# Reshaping a minibinder against DNA phosphorothioation-associated protein 4

The binder covers a mostly helical surface of DNA phosphorothioation-associated protein 4 from Halobacteria. The patch is hydrophobic in the middle, with charged side chains around its rim and a proline-containing loop at one end. All structures and outcomes here are computed with a structural model, so treat them as plausible predictions that no experiment has checked.

Target sequence: MSFRLSDDAREYFDDIEDKSSTGRFDSMWDKYYFAAMIGIKARDRVPIDKEPSAEPFVDTVIEDYADQKFELYAALIMAEINRQHIPKEEEDEIRELMLNILDSTDPTRLSDHGKELLNCYAEQGHKILQNSGPTPKEFDEFLRQYHKVLNEI

Starting binder: MSEKVEKAIDKGADKLEEKTGLKELVEEAKKKAKEFVKEIEEEDSENEEVLIQRGIIYLYVMYLLLEENN

Predicted structure:
Amino acid sequence: MSFRLSDDAREYFDDIEDKSSTGRFDSMWDKYYFAAMIGIKARDRVPIDKEPSAEPFVDTVIEDYADQKFELYAALIMAEINRQHIPKEEEDEIRELMLNILDSTDPTRLSDHGKELLNCYAEQGHKILQNSGPTPKEFDEFLRQYHKVLNEI
Amino acid sequence: MSEKVEKAIDKGADKLEEKTGLKELVEEAKKKAKEFVKEIEEEDSENEEVLIQRGIIYLYVMYLLLEENN
């Protein structure tokens, strides 16, 4: 199982990057991360059976994000806790969910299920961004729109 | 729980406090992360690196849950 960003999401981010004269996304992971964080913040993802089937771009979180990956995993787990309405007092359920989302032998990695979930959050996050207003022409404009959307959700 | 694992959780909590400034919430999340690691250590013979990593992730999850309800 790998990280996947849909063709529509790739087109959205690529269009911004192609038109911008002042900045760009550093990698495909940056595009994916922006989208995933919107979905996670919104507690909103596409259903698993609607997971993007586009070509994978990486199998693991890239080294530039090594310091942030546990925060990302925790945010993903938190989003699922909220979606499943698990009370904070149900520590056994929270533990079981966490162990299902993380790799069973290497918690520096997501399980196959965890990657599926994150792909679904990224797909929904891209849809939220795309529907929040006109597609930005500049990278700076994208960042302002992005922060506005984060504050609204 | 080994001294190495406990120190790693302490360090993770220190970084979280530095980033957030929310000392009381981080201290409570740290306590829960240490309890969590003690429980899985008793149930599972995992190596110290796995225990540390699960503890750090649980620290962040508990912090987020506490912040949401505060």
């Amino acid at each position: 199982m790998s990280f996947r960003l849909s063709d529509d999401a790739r087109e959205y981010f690529d269009d911004i990057e192609d038109k911008s004269s002042t900045g760009r996304f550093d990698s495909m992971w940056d595009k994916y991360y922006f989208a995933a964080m919107i979905g996670i913040k919104a507690r909103d993802r596409v259903p698993i059976d609607k997971e993007p089937s586009a070509e994978p771009f990486v199998d693991t979180v890239i080294e530039d994000y090594a310091d942030q990956k546990f925060e990302l995993y925790a945010a993903l787990i938190m989003a699922e806790i909220n979606r499943q309405h698990i009370p904070k007092e149900e520590e056994d359920e929270i533990r079981e969910l966490m162990l299902n989302i993380l790799d069973s032998t290497d918690p520096t990695r997501l399980s196959d299920h965890g990657k599926e979930l994150l792909n679904c959050y990224a797909e929904q996050g891209h849809k939220i961004l795309q529907n929040s207003g006109p597609t930005p022409k500049e990278f700076d404009e994208f960042l302002r729109q992005y922060h506005k959307v984060l504050n609204e959700i | 729980m080994s001294e190495k694992v406990e120190k790693a959780i302490d360090k993770g909590a220190d970084k979280l406090e530095e980033k957030t400034g929310l000392k009381e919430l981080v201290e409570e999340a740290k306590k829960k992360a240490k309890e969590f690691v003690k429980e899985i250590e008793e149930e599972d013979s995992e190596n110290e690196e796995v225990l540390i990593q699960r503890g750090i992730i649980y620290l962040y999850v508990m912090y987020l849950l506490l912040e949401e309800n505060n």

The binder lays its third helix across target Phe70, Ala74, Met78 and Met98, while its second helix passes target Glu91 and Arg95. Each step makes substitutions in the incumbent, meaning the best binder so far, and is judged against it.

## Around target Phe70 and along the third helix

The first step puts asparagine in place of Gln53 and leucine in place of Tyr60. The glutamine rests against target Phe70, Pro107 and Thr108, and the tyrosine against Phe70, Glu71 and Ala74. The design ranks far better and becomes the incumbent. Leu60 keeps the tyrosine's partners, while Asn53 gives up only Thr108. Smaller side chains may let the helix settle more comfortably, though neither substitution can take the credit alone.

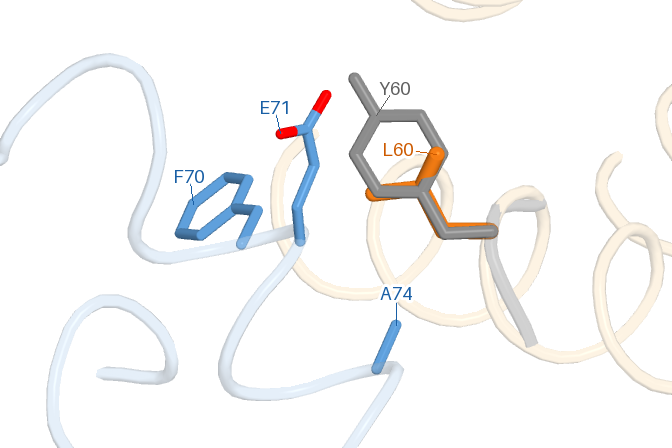
Leucine (orange) in place of binder Tyr60 (gray), with target Phe70, Glu71 and Ala74 in blue. Throughout, dashed lines are the polar contacts of just the one model drawn; the text goes by what most predictions agree on, which may be fewer bonds.

Next come leucine in place of Lys19, arginine in place of Lys32 and isoleucine in place of Leu60. The lysines form salt bridges with target Glu71 and Glu91 respectively, and Leu60 touches target Phe70, Glu71 and Ala74. This ranks worse. Ile60 retains those neighbors, but both bridges disappear. Arg32 instead hydrogen-bonds to the backbone of target Lys88, which binder Leu66 now also touches. The lost charge pairs may outweigh these gains.

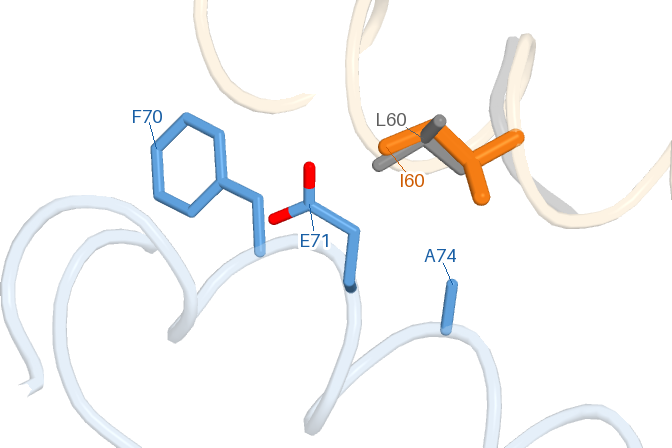
Isoleucine in place of Leu60, beside target Phe70, Glu71 and Ala74.

Tyrosine goes in place of Ile56, which touches target Phe70, and leucine in place of Glu68, which lies on target Met78 and hydrogen-bonds to Asn82. The result ranks far worse. Both positions keep their packing partners, but leucine cannot make the hydrogen bond. Binder Lys19 also loses its bridge, and Met62 its contact with target Ile94, so the cost may be spread over several sites.

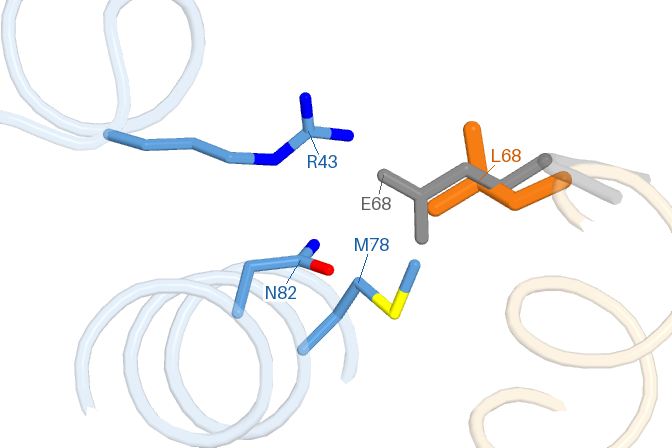
Leucine in place of Glu68, with target Arg43, Met78 and Asn82.

Binder Arg54 stretches over target Met98, Leu99 and Pro107 and hydrogen-bonds to the Ser104 backbone. This step tries serine in place of Arg54, leucine in place of Ile56 (on target Phe70) and phenylalanine in place of Met62 (on target Ile94). It ranks worse. Leu56 still meets Phe70, but Ser54 only grazes Pro107 and Phe62 finds no lasting partner. Small gains by binder Asn53 and Ile57 on the target loop apparently fail to compensate.

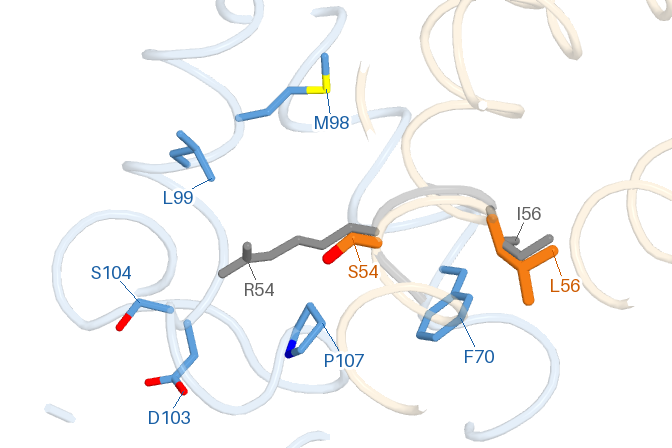
Serine in place of Arg54 and leucine in place of Ile56, near target Phe70, Leu99, Ser104 and Pro107.

## Target Arg95 and the hydrophobic center

On the second helix, glutamate goes in place of Ile40, which only brushes target Arg95. The variant ranks better and takes over as incumbent. Glu40 forms a salt bridge with Arg95, while binder Arg54 slips off target Met98. A polar side chain probably suits this charged rim more than a hydrophobic one with little to cover.

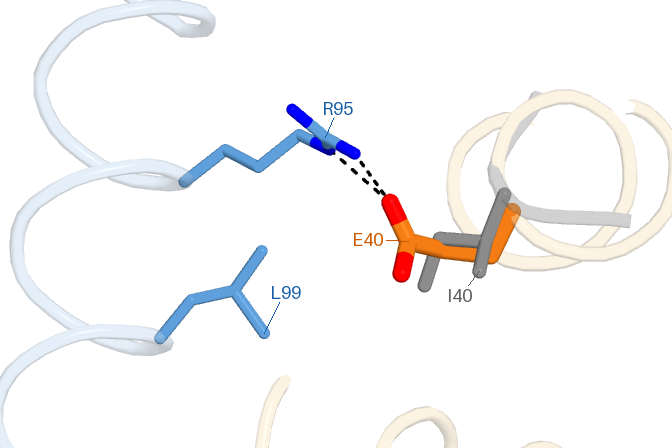
Glutamate in place of Ile40, with target Arg95 and Leu99.

Back on the third helix, the substitutions are serine in place of Val61 and glutamate in place of Leu64. Both original residues sit on target Ala74, with the valine also reaching Ile77 and the leucine Met78. This pair ranks far worse. The binder shifts, Ser61 hardly reaches its neighbors, and Glu64 keeps only Met78. Polar groups likely pay to shed water here without finding hydrogen bonds in return.

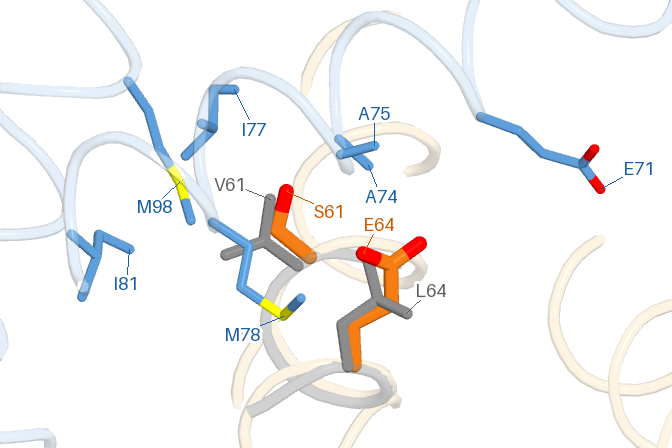
Serine in place of Val61 and glutamate in place of Leu64, facing target Ala74, Ile77 and Met78.

Glutamine is then tried in place of Tyr58, which leans on target Met98. The design ranks far worse, and the model can no longer place the binder reliably. The aromatic ring seems to supply packing that a flexible amide cannot.

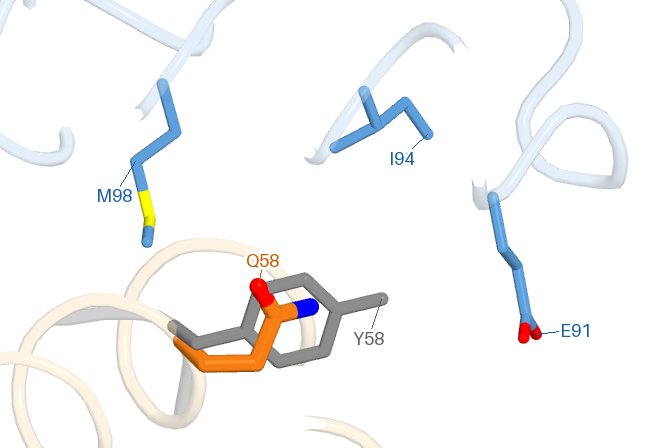
Glutamine in place of Tyr58, overlaid on the incumbent's pose near target Glu91, Ile94 and Met98.

Another step combines lysine in place of Asn53, a neighbor of target Phe70 and Pro107, with glutamate in place of Tyr58, over target Met98. It ranks far worse, with no dependable docking arrangement. Losing the ring could be enough to explain this, so the lysine's effect remains unknown.

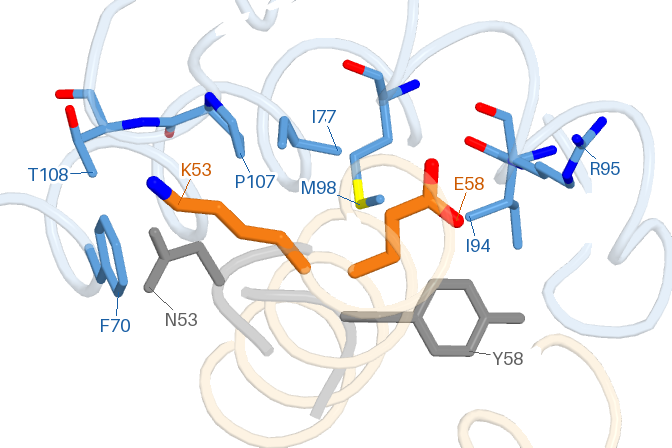
Lysine in place of Asn53 and glutamate in place of Tyr58, overlaid on the incumbent's pose by target Phe70, Met98 and Pro107.

Now tryptophan goes in place of Glu40, phenylalanine in place of Ile56 and arginine in place of Ile57. The glutamate pairs with target Arg95, both isoleucines touch target Phe70, and Ile57 also reaches target Leu102. The combination ranks far worse and leaves the binder's position uncertain. A charge in the hydrophobic surroundings of position 57 is a reasonable suspect, but it is not tested alone.

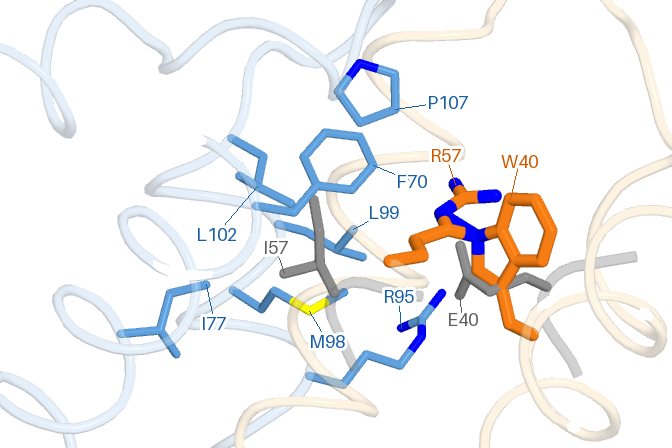
Arginine in place of Ile57 and tryptophan in place of Glu40, overlaid on the incumbent's pose with target Phe70, Arg95 and Leu102.

## The target's Pro107 loop and neighboring helices

Binder Val50 and Asn53 both contact target Pro107, with Asn53 also on Phe70, whereas binder Val5 has no regular target partner. With lysine in place of Val5 and glutamate in place of both Val50 and Asn53, the design ranks far worse. No convincing complex emerges, perhaps because neighboring acids repel each other and match the target's nonpolar rings poorly.

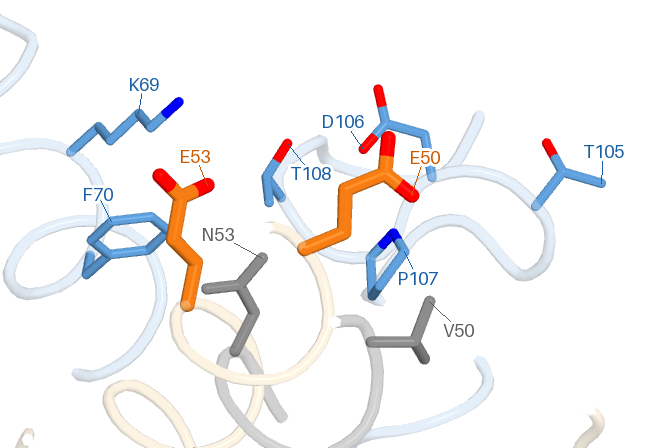
Glutamate in place of both Val50 and Asn53, near target Phe70, Pro107 and Thr108.

The next step uses methionine in place of Asn53 (on target Phe70 and Pro107), phenylalanine in place of Ile56 (on Phe70) and tryptophan in place of Leu64 (on Ala74 and Met78). It ranks far worse. The new residues keep those partners, Trp64 adds target Ala75, and binder Ile57 and Leu65 gain contacts. However, binder Arg54, Leu60 and Met62 lose target Pro107, Phe70 and Ile94 respectively. The added bulk may disturb the fit along the helix.

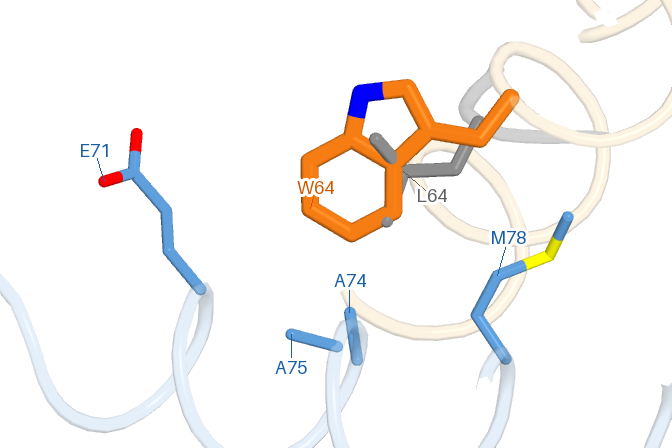
Tryptophan in place of Leu64, with target Glu71, Ala74, Ala75 and Met78.

Leucine in place of Asn53, again beside target Phe70 and Pro107, is tested by itself. The variant ranks worse. Leu53 touches the same residues, but binder Ile56 comes off Phe70. A compact polar side chain may fit this corner with less disturbance.

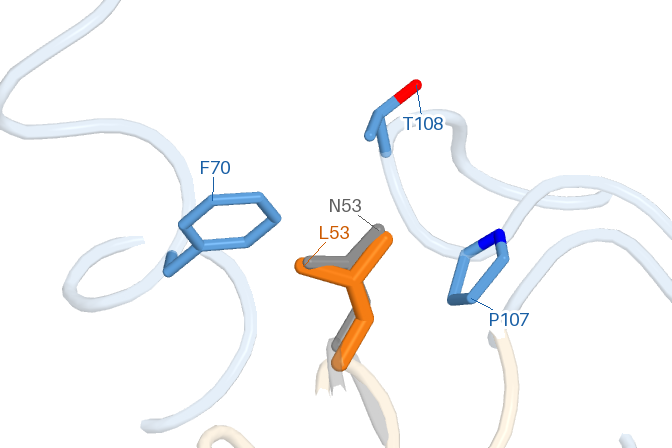
Leucine in place of Asn53, beside target Phe70, Pro107 and Thr108.

With lysine in place of Tyr58, the partner of target Met98, the design ranks far worse. Its placement on the target becomes unreliable. Neutral, acidic and basic replacements have now fared alike, suggesting that the missing ring matters more than the charge.

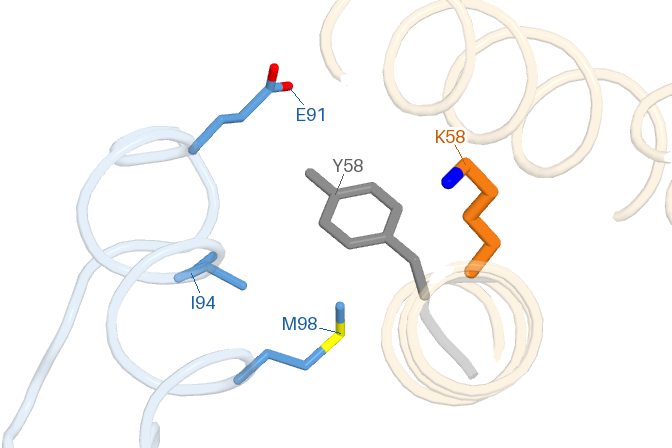
Lysine in place of Tyr58, overlaid on the incumbent's pose near target Glu91, Ile94 and Met98.

## The second helix and the charged rim

Phenylalanine in place of Glu43, which forms a salt bridge with target Arg95, is paired with lysine in place of Asn69, which skims target Lys88. The ranking is essentially unchanged, and the incumbent stays. Phe43 has no stable target contact and Lys69 remains peripheral. The bridge looks dispensable, possibly because binder Glu40 is still available to Arg95.

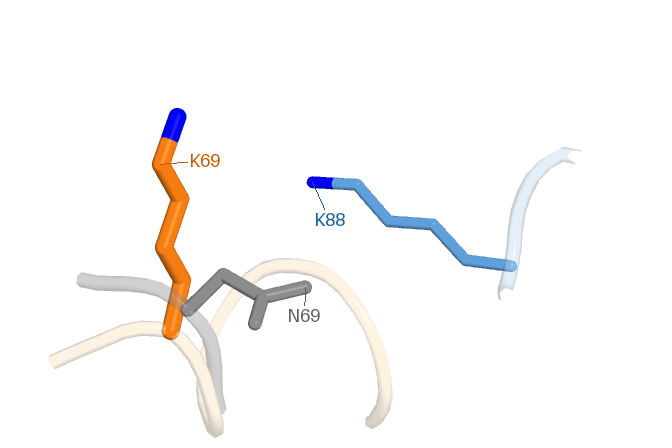
Lysine in place of binder Asn69, near target Lys88.

Binder Glu40 and Glu43 both pair with target Arg95. Putting leucine in place of Glu40 and phenylalanine in place of Glu43 gives a design that ranks worse. Neither newcomer holds a target contact, although binder Tyr58 now lies against Arg95 and hydrogen-bonds to it. Given the previous step, the likely cost is a hydrophobic residue at 40, or losing both acids together.

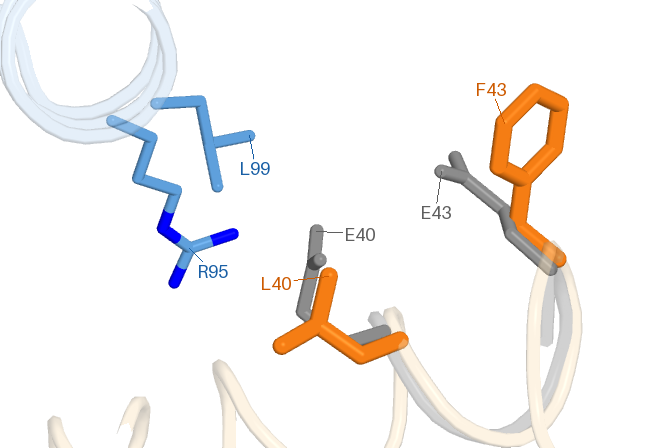
Leucine in place of Glu40 and phenylalanine in place of Glu43, with target Arg95 and Leu99.

Next are aspartate in place of Glu24, glutamine in place of Glu40 and glycine in place of Ser45, a loop residue. Of these, only Glu40 steadily engages the target, through Arg95. This design ranks better, and all three substitutions carry forward. Gln40 just brushes target Leu99, while binder Tyr58 gains packing and a hydrogen bond with Arg95. That gain also appears in the previous step, so contacts alone do not explain the improvement. Position 40 evidently can do without a charge in this setting.

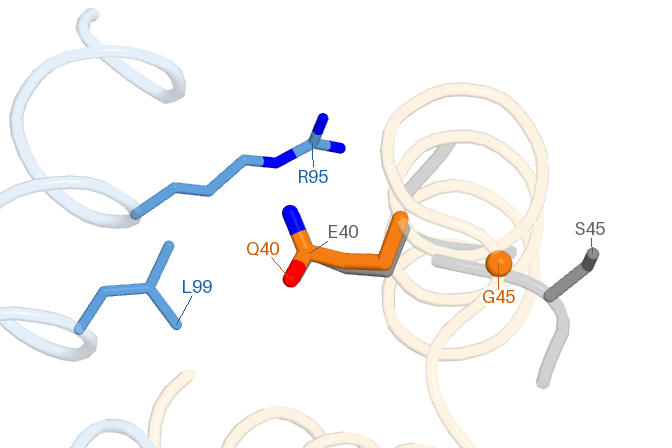
Glutamine in place of Glu40 and glycine in place of Ser45, with target Arg95 and Leu99.

Tyrosine then goes in place of Glu35, aspartate in place of Glu39 and methionine in place of Val61. Glu35 sits near the like-charged target Glu91, Glu39 bridges to target Arg95, and Val61 covers target Ala74 and Ile77. The result ranks worse. Tyr35 scarcely meets Glu91, Asp39 keeps the bridge, and Met61 additionally reaches target Ile81 and Ile94. Despite further gains elsewhere, binder Tyr58 loses Arg95 and Leu60 loses Ala74. The longer methionine may be crowding its neighbors.

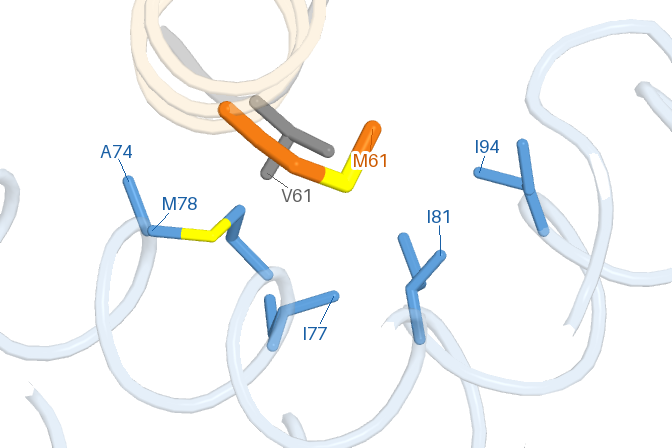
Methionine in place of Val61, among target Ala74, Ile77, Met78, Ile81 and Ile94.

Lysine in place of Glu27, serine in place of Glu39 and aspartate in place of Glu42 are tried together. Only Glu39 has a steady partner, target Arg95. The design ranks about level with the incumbent, which is retained. Ser39 makes only glancing contact with Arg95 and the other two stay uninvolved, suggesting that this bridge contributes little.

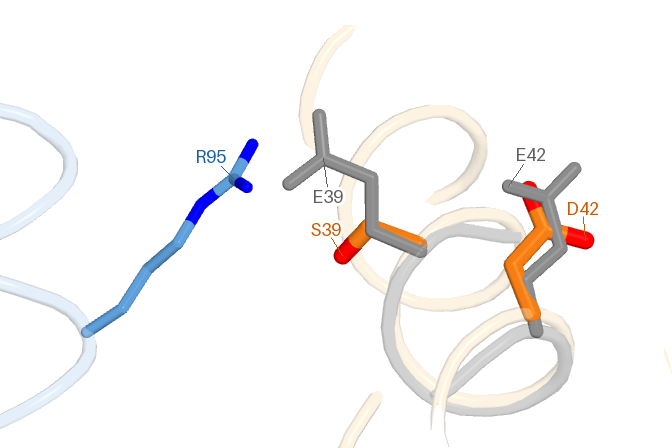
Serine in place of Glu39 and aspartate in place of Glu42, near target Arg95.

## The interface as a whole

The best design carries Asp24, Gln40, Gly45, Asn53 and Leu60. It ranks far better than the starting binder, and its interface is predicted with confidence.

Final binder: MSEKVEKAIDKGADKLEEKTGLKDLVEEAKKKAKEFVKEQEEEDGENEEVLINRGIIYLLVMYLLLEENN

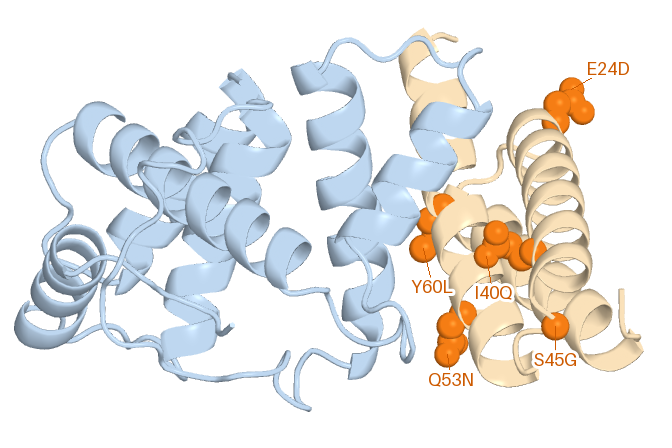
The final complex, with the target pale blue, the binder pale orange and side chains that differ from the start as orange spheres.

The predictions favor a third helix with moderately sized hydrophobic side chains. Binder Ile56, Ile57 and Leu60 gather around target Phe70, while binder Val61, Leu64 and Leu65 cover the target helix from Ala74 to Ile81. Binder Tyr58, over target Met98, has the strongest case for being left alone. At the target loop, the favored arrangement is binder Val50, a small polar Asn53 and a long Arg54 that reaches the backbone.

Around the rim, the predictions favor a polar residue at binder position 40 and keeping Lys19, Lys32 and Glu68, although those three are only changed alongside other residues. Individual salt bridges to target Arg95 appear negotiable. The changes to avoid are polar or charged groups in the hydrophobic center and extra bulk along the third helix, since designs with larger side chains there can gain contacts and still rank worse.